# Side-chain swaps in a nanobody against a Flavobacteriales HPt domain

## Sequences and site

Target sequence, from an HPt domain-containing protein of Flavobacteriales: MEMHPRFDQYDAIFGDDPQAYQEFLEALEATLIKSKRNLLEAAAAQDWNVISATRHSLKPTMTLLGAEPVNDLLHQWRPSMSALDPSALDAMLSLVLDAIADKKAKTA

Starting nanobody (VHH) sequence: EVQLVESGGGLVQAGGSLRLFCAASGFTFSEAEIAWLRQAPGKRREWVALIEPGGIPIYADSVKDRFTISRDNAKNTVSLQMNSLKPEDTAIYFCARATPSYPALWGQGTQVTVSS

Predicted complex (target, then binder):
């Protein structure tokens, strides 16, 4: 699964202000870590309301970052399908988080 | 033609509230990522909040739980509700629009002054 997160739209807002960009990227990272934890816990508990709400909340961010494989995977996370793959989600979101960490290092 | 205009700033006592508005002309907010940033006298500009189309609002730690960003697509506006204001929140507040392929569009700013 090949995914290359992009920062073009955040660059448009923050690109000439590295300190503000760093602060935003830290907040984005913290938000995604919490979302990942919530999704993994909800998958284990089969809490479909939390899965659906978190999937909906993440979709625009994943689209903007070019992380469509996350959206594609979560599209399958519904009660009518036996395609919950927590390991795949963990791996994909970890790749997004790694890209954010790399971007933070480059804007510092 | 294409512009952002901030409004709603003013003088308020510590612990008080203000609601800022960012109005757009020449484009629609419904597909735009909108951020609020602020700059205090003698300090660097810092980001405050960002709202994505249909997505999660994201807040700086310094304003989390006190500020709320929201979008009103019918009025083509984004607002920032600021509660429990502190003197440290004193700044000029700007809204900015991201585009997929172009530099951000900025407003002129609105002054918020929080007195102790």

Residues are numbered sequentially along each chain, so the nanobody positions follow no antibody numbering scheme. The site on the target is mostly helical. It takes in a stretch from Asp8 to Phe14, the loop residues Asp16 and Asp17, a stretch from Gln19 to Thr31, and a further helical segment bearing Ser57, Pro60, Thr61 and Leu64.

All structures and effects on binding described here are computed, reflecting how a predictive model judges the interface, and none is measured. Each design is made from, and compared with, the baseline, meaning the best design so far. The first baseline is the starting nanobody, which the model cannot place on the target with confidence.

## Positions across the binder's three CDRs

The first design swaps binder Ile58 to Thr in CDR2. Because the starting pose is uncertain, the isoleucine has no contacts that can be trusted. The design ranks lower, and Ile58 stays. The threonine version is also without a reliable pose, so the structure offers no explanation for why a smaller, more polar side chain fares worse.

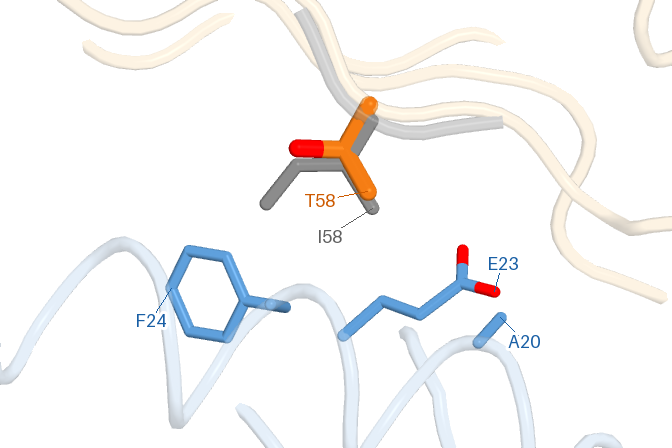
Binder Ile58 to Thr near target Ala20, Glu23 and Phe24, with the old binder laid onto the new pose and, as in all close-ups, the old side chain gray, the new one orange and target residues blue. These views use one predicted model apiece and draw its polar contacts as dashes; the discussion ignores those that don't recur across predictions.

In CDR1, binder Ala35, likewise without known partners, is changed to Glu. The modelled interaction gets weaker, and the swap is dropped. Placement remains uncertain. A long, charged side chain may be hard to accommodate where there was only a methyl group, but no contact confirms this.

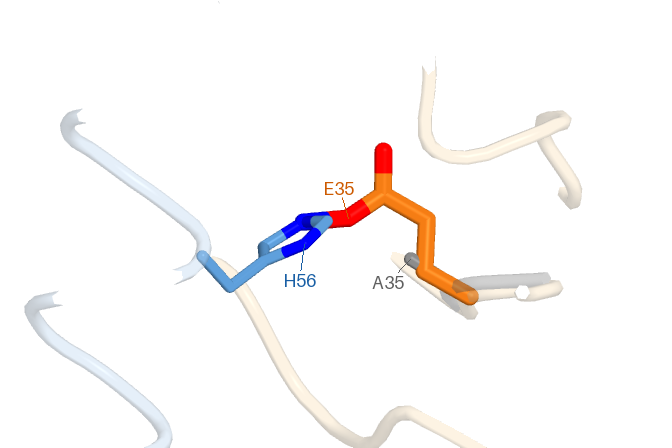
Binder Ala35 to Glu near target His56, with the old binder laid onto the new pose.

The next swap is binder Pro100 to Thr in CDR3, where the proline cannot be assigned any target neighbors. Predicted affinity is lower, so the starting sequence remains the baseline. The model still settles on no pose, leaving the cause unknown.

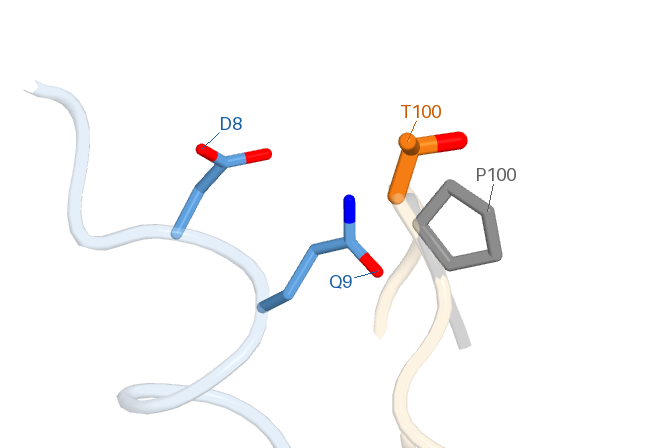
Binder Pro100 to Thr, drawn with target Asp8 and Gln9.

Further along CDR3, binder Pro103, also lacking defined contacts, goes to Gly. This design ranks higher and becomes the baseline. The nanobody now takes up a credible pose, in which Gly103 just brushes target Ala12. So faint a contact is unlikely to account for the gain. More plausibly, proline's ring restricts the backbone, and removing it lets CDR3 adopt a shape that suits the target.

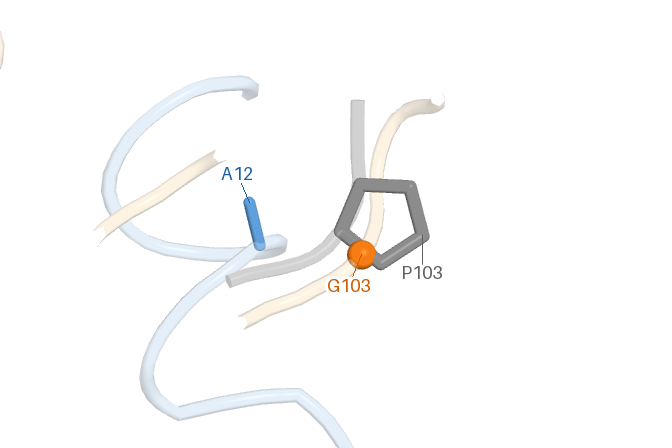
Binder Pro103 to Gly beside target Ala12.

## CDR2 and the target surface from Tyr10 to Pro60

Two CDR2 swaps are made together, binder Leu50 to Phe and Ile58 to Leu. In the baseline, Leu50 rests against target Phe14 and Phe24, while Ile58 lies against target Phe24, Ala27 and Leu28. The modelled interaction gets stronger, and both swaps are carried forward.

Phe50 now meets target Tyr10 and Phe24, and Leu58 spans target Phe24, Leu28 and Thr31. In the binder's framework, Arg45 gains contact with target Asp17. An aromatic ring probably fits well among the target's own rings, and leucine keeps position 58 nonpolar while changing its shape. This comparison alone cannot divide the credit between them.

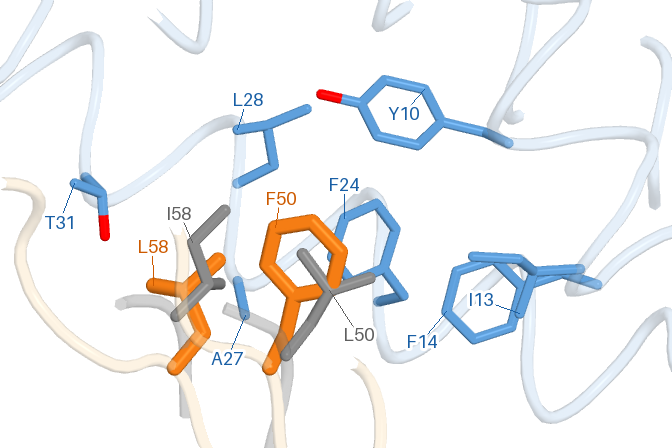
Binder Leu50 to Phe and Ile58 to Leu, with target Tyr10, Ile13, Phe14, Phe24, Ala27, Leu28 and Thr31.

Binder Pro53, a CDR2 residue that only grazes target Pro60, is changed to Ile. Predicted affinity is higher, and Ile53 joins the baseline. The isoleucine touches Pro60 just as lightly, so the contacts do not explain the improvement. A freer backbone or a nonpolar side chain beside the target's proline ring could each contribute.

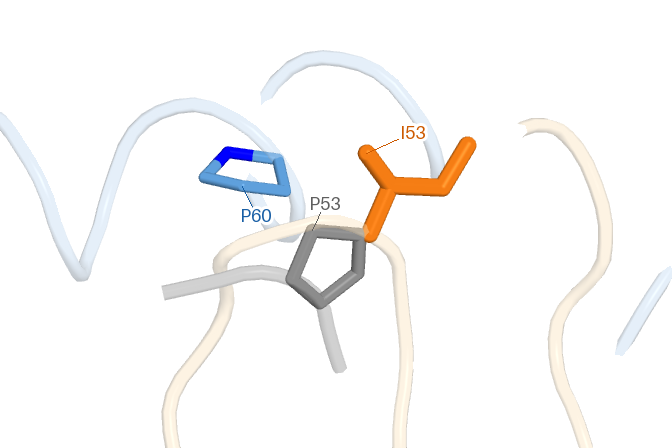
Binder Pro53 to Ile next to target Pro60.

The following design pairs binder Ile53 to Asp with Gly54 to Leu. Beforehand, Ile53 is in marginal contact with target Pro60, and Gly54 skims target His56, Ser57 and Pro60. The pair ranks far lower, and neither swap is kept.

Asp53 has no consistent partner on the target, while Leu54 leans on target His56. A carboxylate may be a poor neighbor for the nonpolar Pro60, and the loop may depend on glycine's small size or backbone freedom. Either swap, or both, could be responsible.

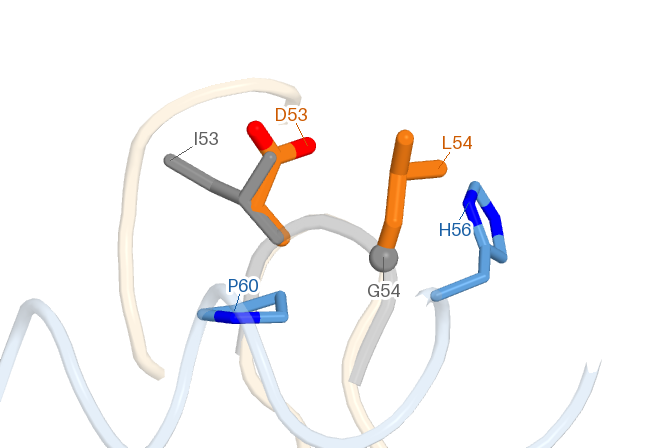
Binder Ile53 to Asp and Gly54 to Leu, with target His56 and Pro60.

Binder Phe50, which in the current baseline sits against target Tyr10, Phe14 and Phe24, is swapped to Met. The modelled interaction gets much weaker, so Phe50 remains.

Methionine reaches the same aromatic residues, but the binder's framework contacts change. Leu37 loses target Phe14, and Arg45 loses both its packing and its salt bridge with target Asp17, which pairs with binder Arg44 instead. A flexible chain can evidently touch the same partners as a flat ring, yet it may not hold the surrounding interface in the same register.

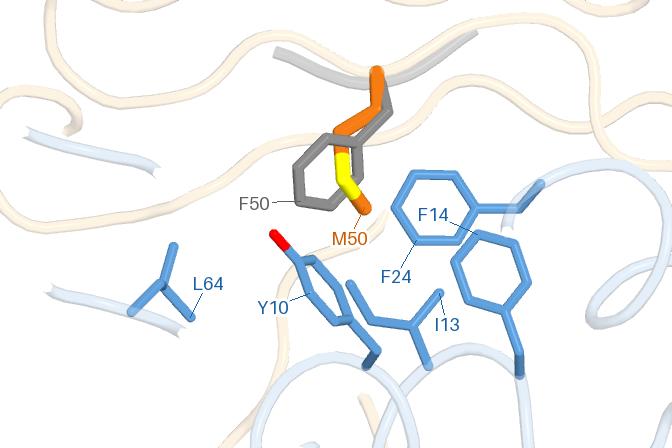
Binder Phe50 to Met among target Tyr10, Ile13, Phe14, Phe24 and Leu64.

At binder position 58, the leucine lies across target Phe24, Leu28 and Thr31, and the swap is Leu58 to His. Predicted affinity is far lower, and the leucine is retained. The model can no longer place the nanobody with confidence. A polar imidazole is probably ill suited to this largely hydrophobic surface, which would agree with the earlier result for threonine, another polar replacement.

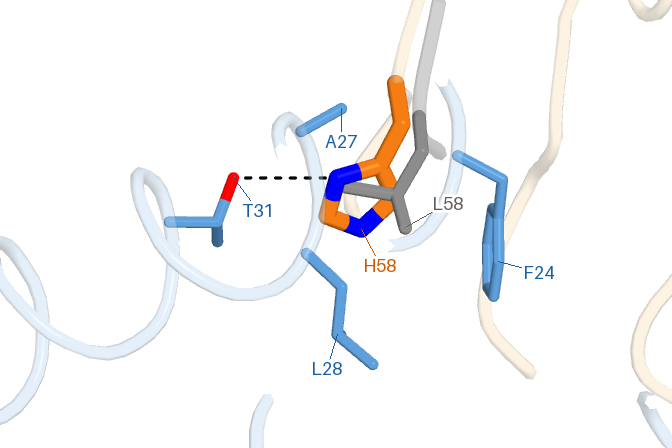
Binder Leu58 to His, with target Phe24, Ala27, Leu28 and Thr31.

## The rim of the interface

In CDR3, binder Tyr102 makes no lasting contact with the target, and the design changes Tyr102 to Asn. It ranks higher and takes over as the baseline. Asn102 comes into light contact with target Asp8, Gln9 and Ala12. A short amide that can both donate and accept hydrogen bonds plausibly suits this polar edge better than a bulky ring with no partner.

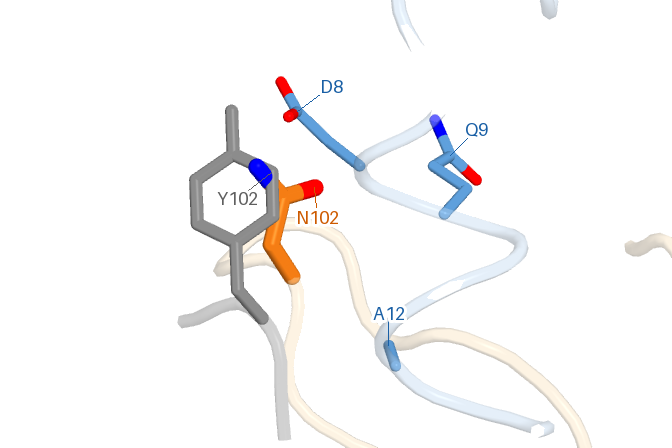
Binder Tyr102 to Asn near target Asp8, Gln9 and Ala12.

Binder Tyr59, at the end of CDR2, makes only glancing contact with target Ala27. Swapping Tyr59 to Trp gives a weaker modelled interaction, and the tyrosine stays. Tryptophan has the same tenuous contact with Ala27, so the larger ring finds no new partner. The contacts do not reveal why it does worse.

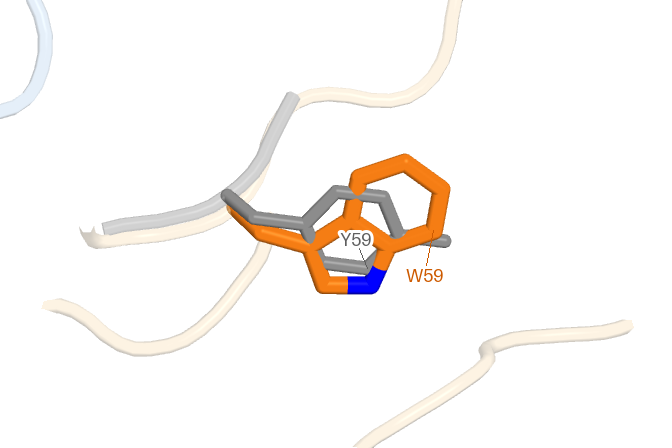
Binder Tyr59 to Trp, with no target residue close enough to be drawn.

## Around target Tyr10, Ile13 and Phe14

Binder Phe50, now resting on target Tyr10 and Phe24, is returned to Leu, its starting residue. The design ranks far lower, and the baseline keeps its phenylalanine.

Leu50 contacts target Phe14 and Phe24 but not Tyr10, which instead gains a contact with binder Glu33. Because this swap is made alone, it isolates the value of Phe50 in the present baseline. With both leucine and methionine falling well short, hydrophobicity alone appears insufficient, and the size and flatness of the ring probably matter.

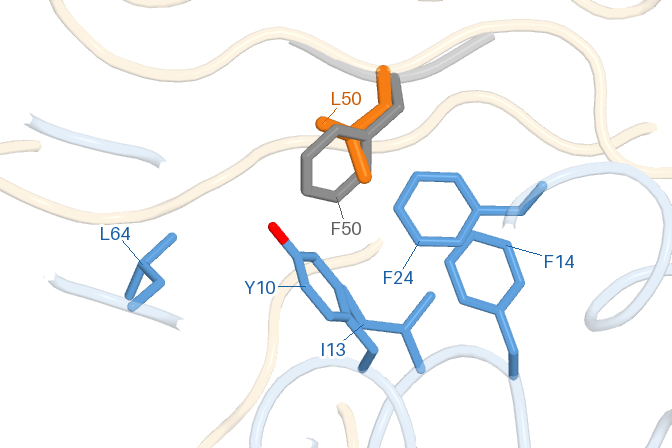
Binder Phe50 to Leu, with target Tyr10, Ile13, Phe14, Phe24 and Leu64.

The next design takes binder Ala35 to Met. This CDR1 alanine lies just within reach of target Ile13 and Phe14. Predicted affinity drops sharply, and the swap is discarded. No dependable pose remains to inspect. Since charged glutamate and nonpolar methionine both do worse than alanine, lack of room is the likeliest shared cause.

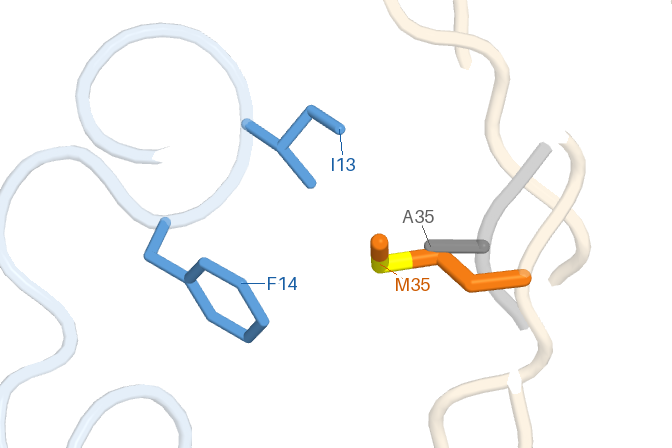
Binder Ala35 to Met facing target Ile13 and Phe14.

Nearby in CDR1, binder Glu33 lies against target Leu64, and the swap is Glu33 to Leu. The modelled interaction gets weaker, leaving Glu33 in place.

Leu33 keeps the Leu64 contact and adds target Gln9. Binder Ala35 also closes on target Ile13, Pro100 on Gln9, and Ala104 on Ala12. Against this, binder Leu37 loses target Phe14 and binder Ala98 loses target Gln9. The binder seems to shift, and the contacts it gains may be worth less than those it gives up.

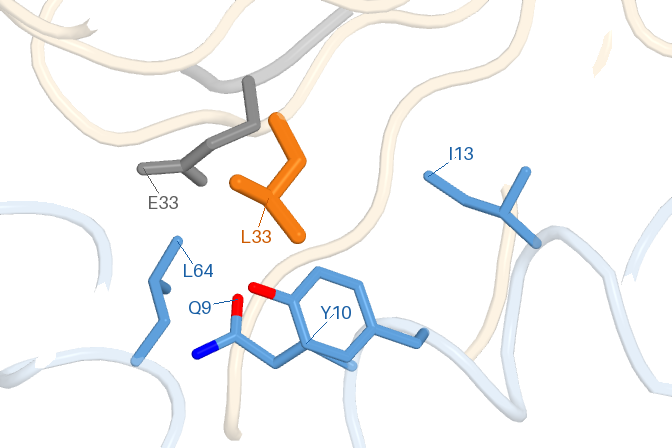
Binder Glu33 to Leu, with target Gln9, Tyr10, Ile13 and Leu64.

## Loop positions beside target Pro60 and Ala12

Binder Glu52 in CDR2 presses against target Pro60 and Thr61, and forms hydrogen bonds to both the side chain and the backbone of Thr61. The swap, Glu52 to Asp, keeps the charge and shortens the chain by a methylene group. Predicted affinity is higher, and Asp52 enters the baseline.

Asp52 retains Pro60 but gives up Thr61 and its hydrogen bonds. Binder Ile53 now sits firmly against Pro60, while binder Ile56 loses target Thr31. The backbone of binder Asp61 gains a hydrogen bond to target Glu23, although this brings their negative charges close together. The shorter side chain may let CDR2 settle more snugly, enough to outweigh the lost bonds.

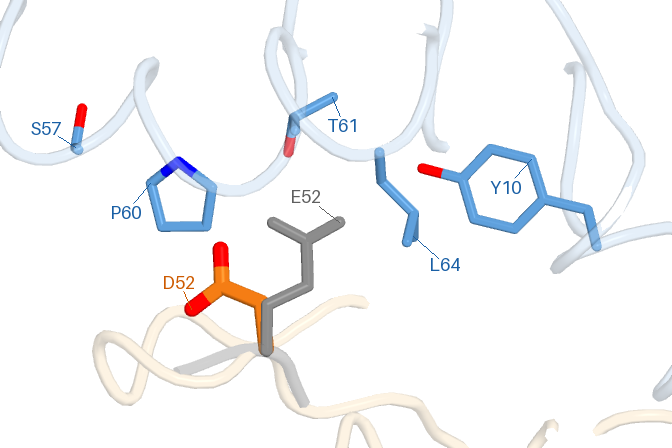
Binder Glu52 to Asp, with target Tyr10, Ser57, Pro60, Thr61 and Leu64.

In CDR3, binder Gly103, in faint contact with target Ala12, is changed to Leu. The design ranks about the same, and Gly103 is kept. Leucine engages Ala12 no more closely than glycine does. This suggests that the earlier gain at this position came from removing proline, with no special need for glycine.

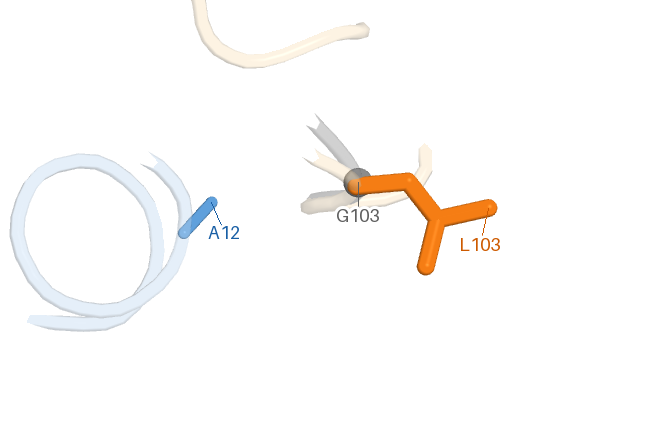
Binder Gly103 to Leu beside target Ala12.

## The interface as a whole

The best design has this sequence: EVQLVESGGGLVQAGGSLRLFCAASGFTFSEAEIAWLRQAPGKRREWVAFIDIGGIPLYADSVKDRFTISRDNAKNTVSLQMNSLKPEDTAIYFCARATPSNGALWGQGTQVTVSS

It carries Leu50 to Phe, Glu52 to Asp, Pro53 to Ile, Ile58 to Leu, Tyr102 to Asn and Pro103 to Gly. It ranks far higher than the starting nanobody, and its interface is predicted with confidence.

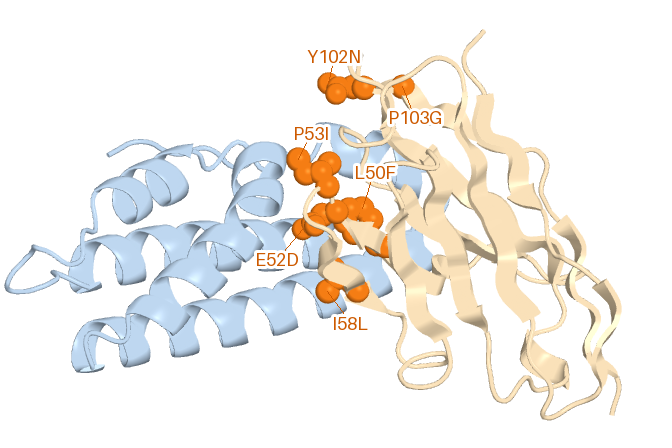
The whole final complex, with the target pale blue, the binder pale orange and the side chains that differ from the start shown as orange spheres.

The predictions favor a binder that covers the target's hydrophobic patch around Phe24. Binder position 50 does best with phenylalanine against target Tyr10 and Phe24, and position 58 with an aliphatic side chain, here leucine, against Phe24, Leu28 and Thr31. Framework residues, which were never varied, extend this core. Binder Trp47 lies over target Phe14, Ala20, Glu23, Phe24 and Ala27, and binder Leu37 meets Phe14. Alongside them, binder Arg45 forms a salt bridge with target Asp17, and binder Arg44 a hydrogen bond with target Gln19.

Near target Pro60, the model prefers a short aspartate at binder position 52 and isoleucine at 53, with binder Ile56 against target Ser57 and binder Glu33 against target Leu64. In CDR3 it favors a residue other than proline at 103 and a small polar one at 102. In the final complex, binder Asn102 touches target Asp8 and hydrogen-bonds to Gln9, while binder Ala98 lies against target Gln9 and Ile13.

The same predictions argue against leucine or methionine at binder position 50, polar residues at 58, long side chains at 35, and aspartate at 53 combined with leucine at 54. Leucine at 33, tryptophan at 59 and, in the starting sequence, threonine at 100 are also disfavored. Overall, the computed results favor side chains whose shape fits the target's aromatic patch, even over swaps that add contacts elsewhere.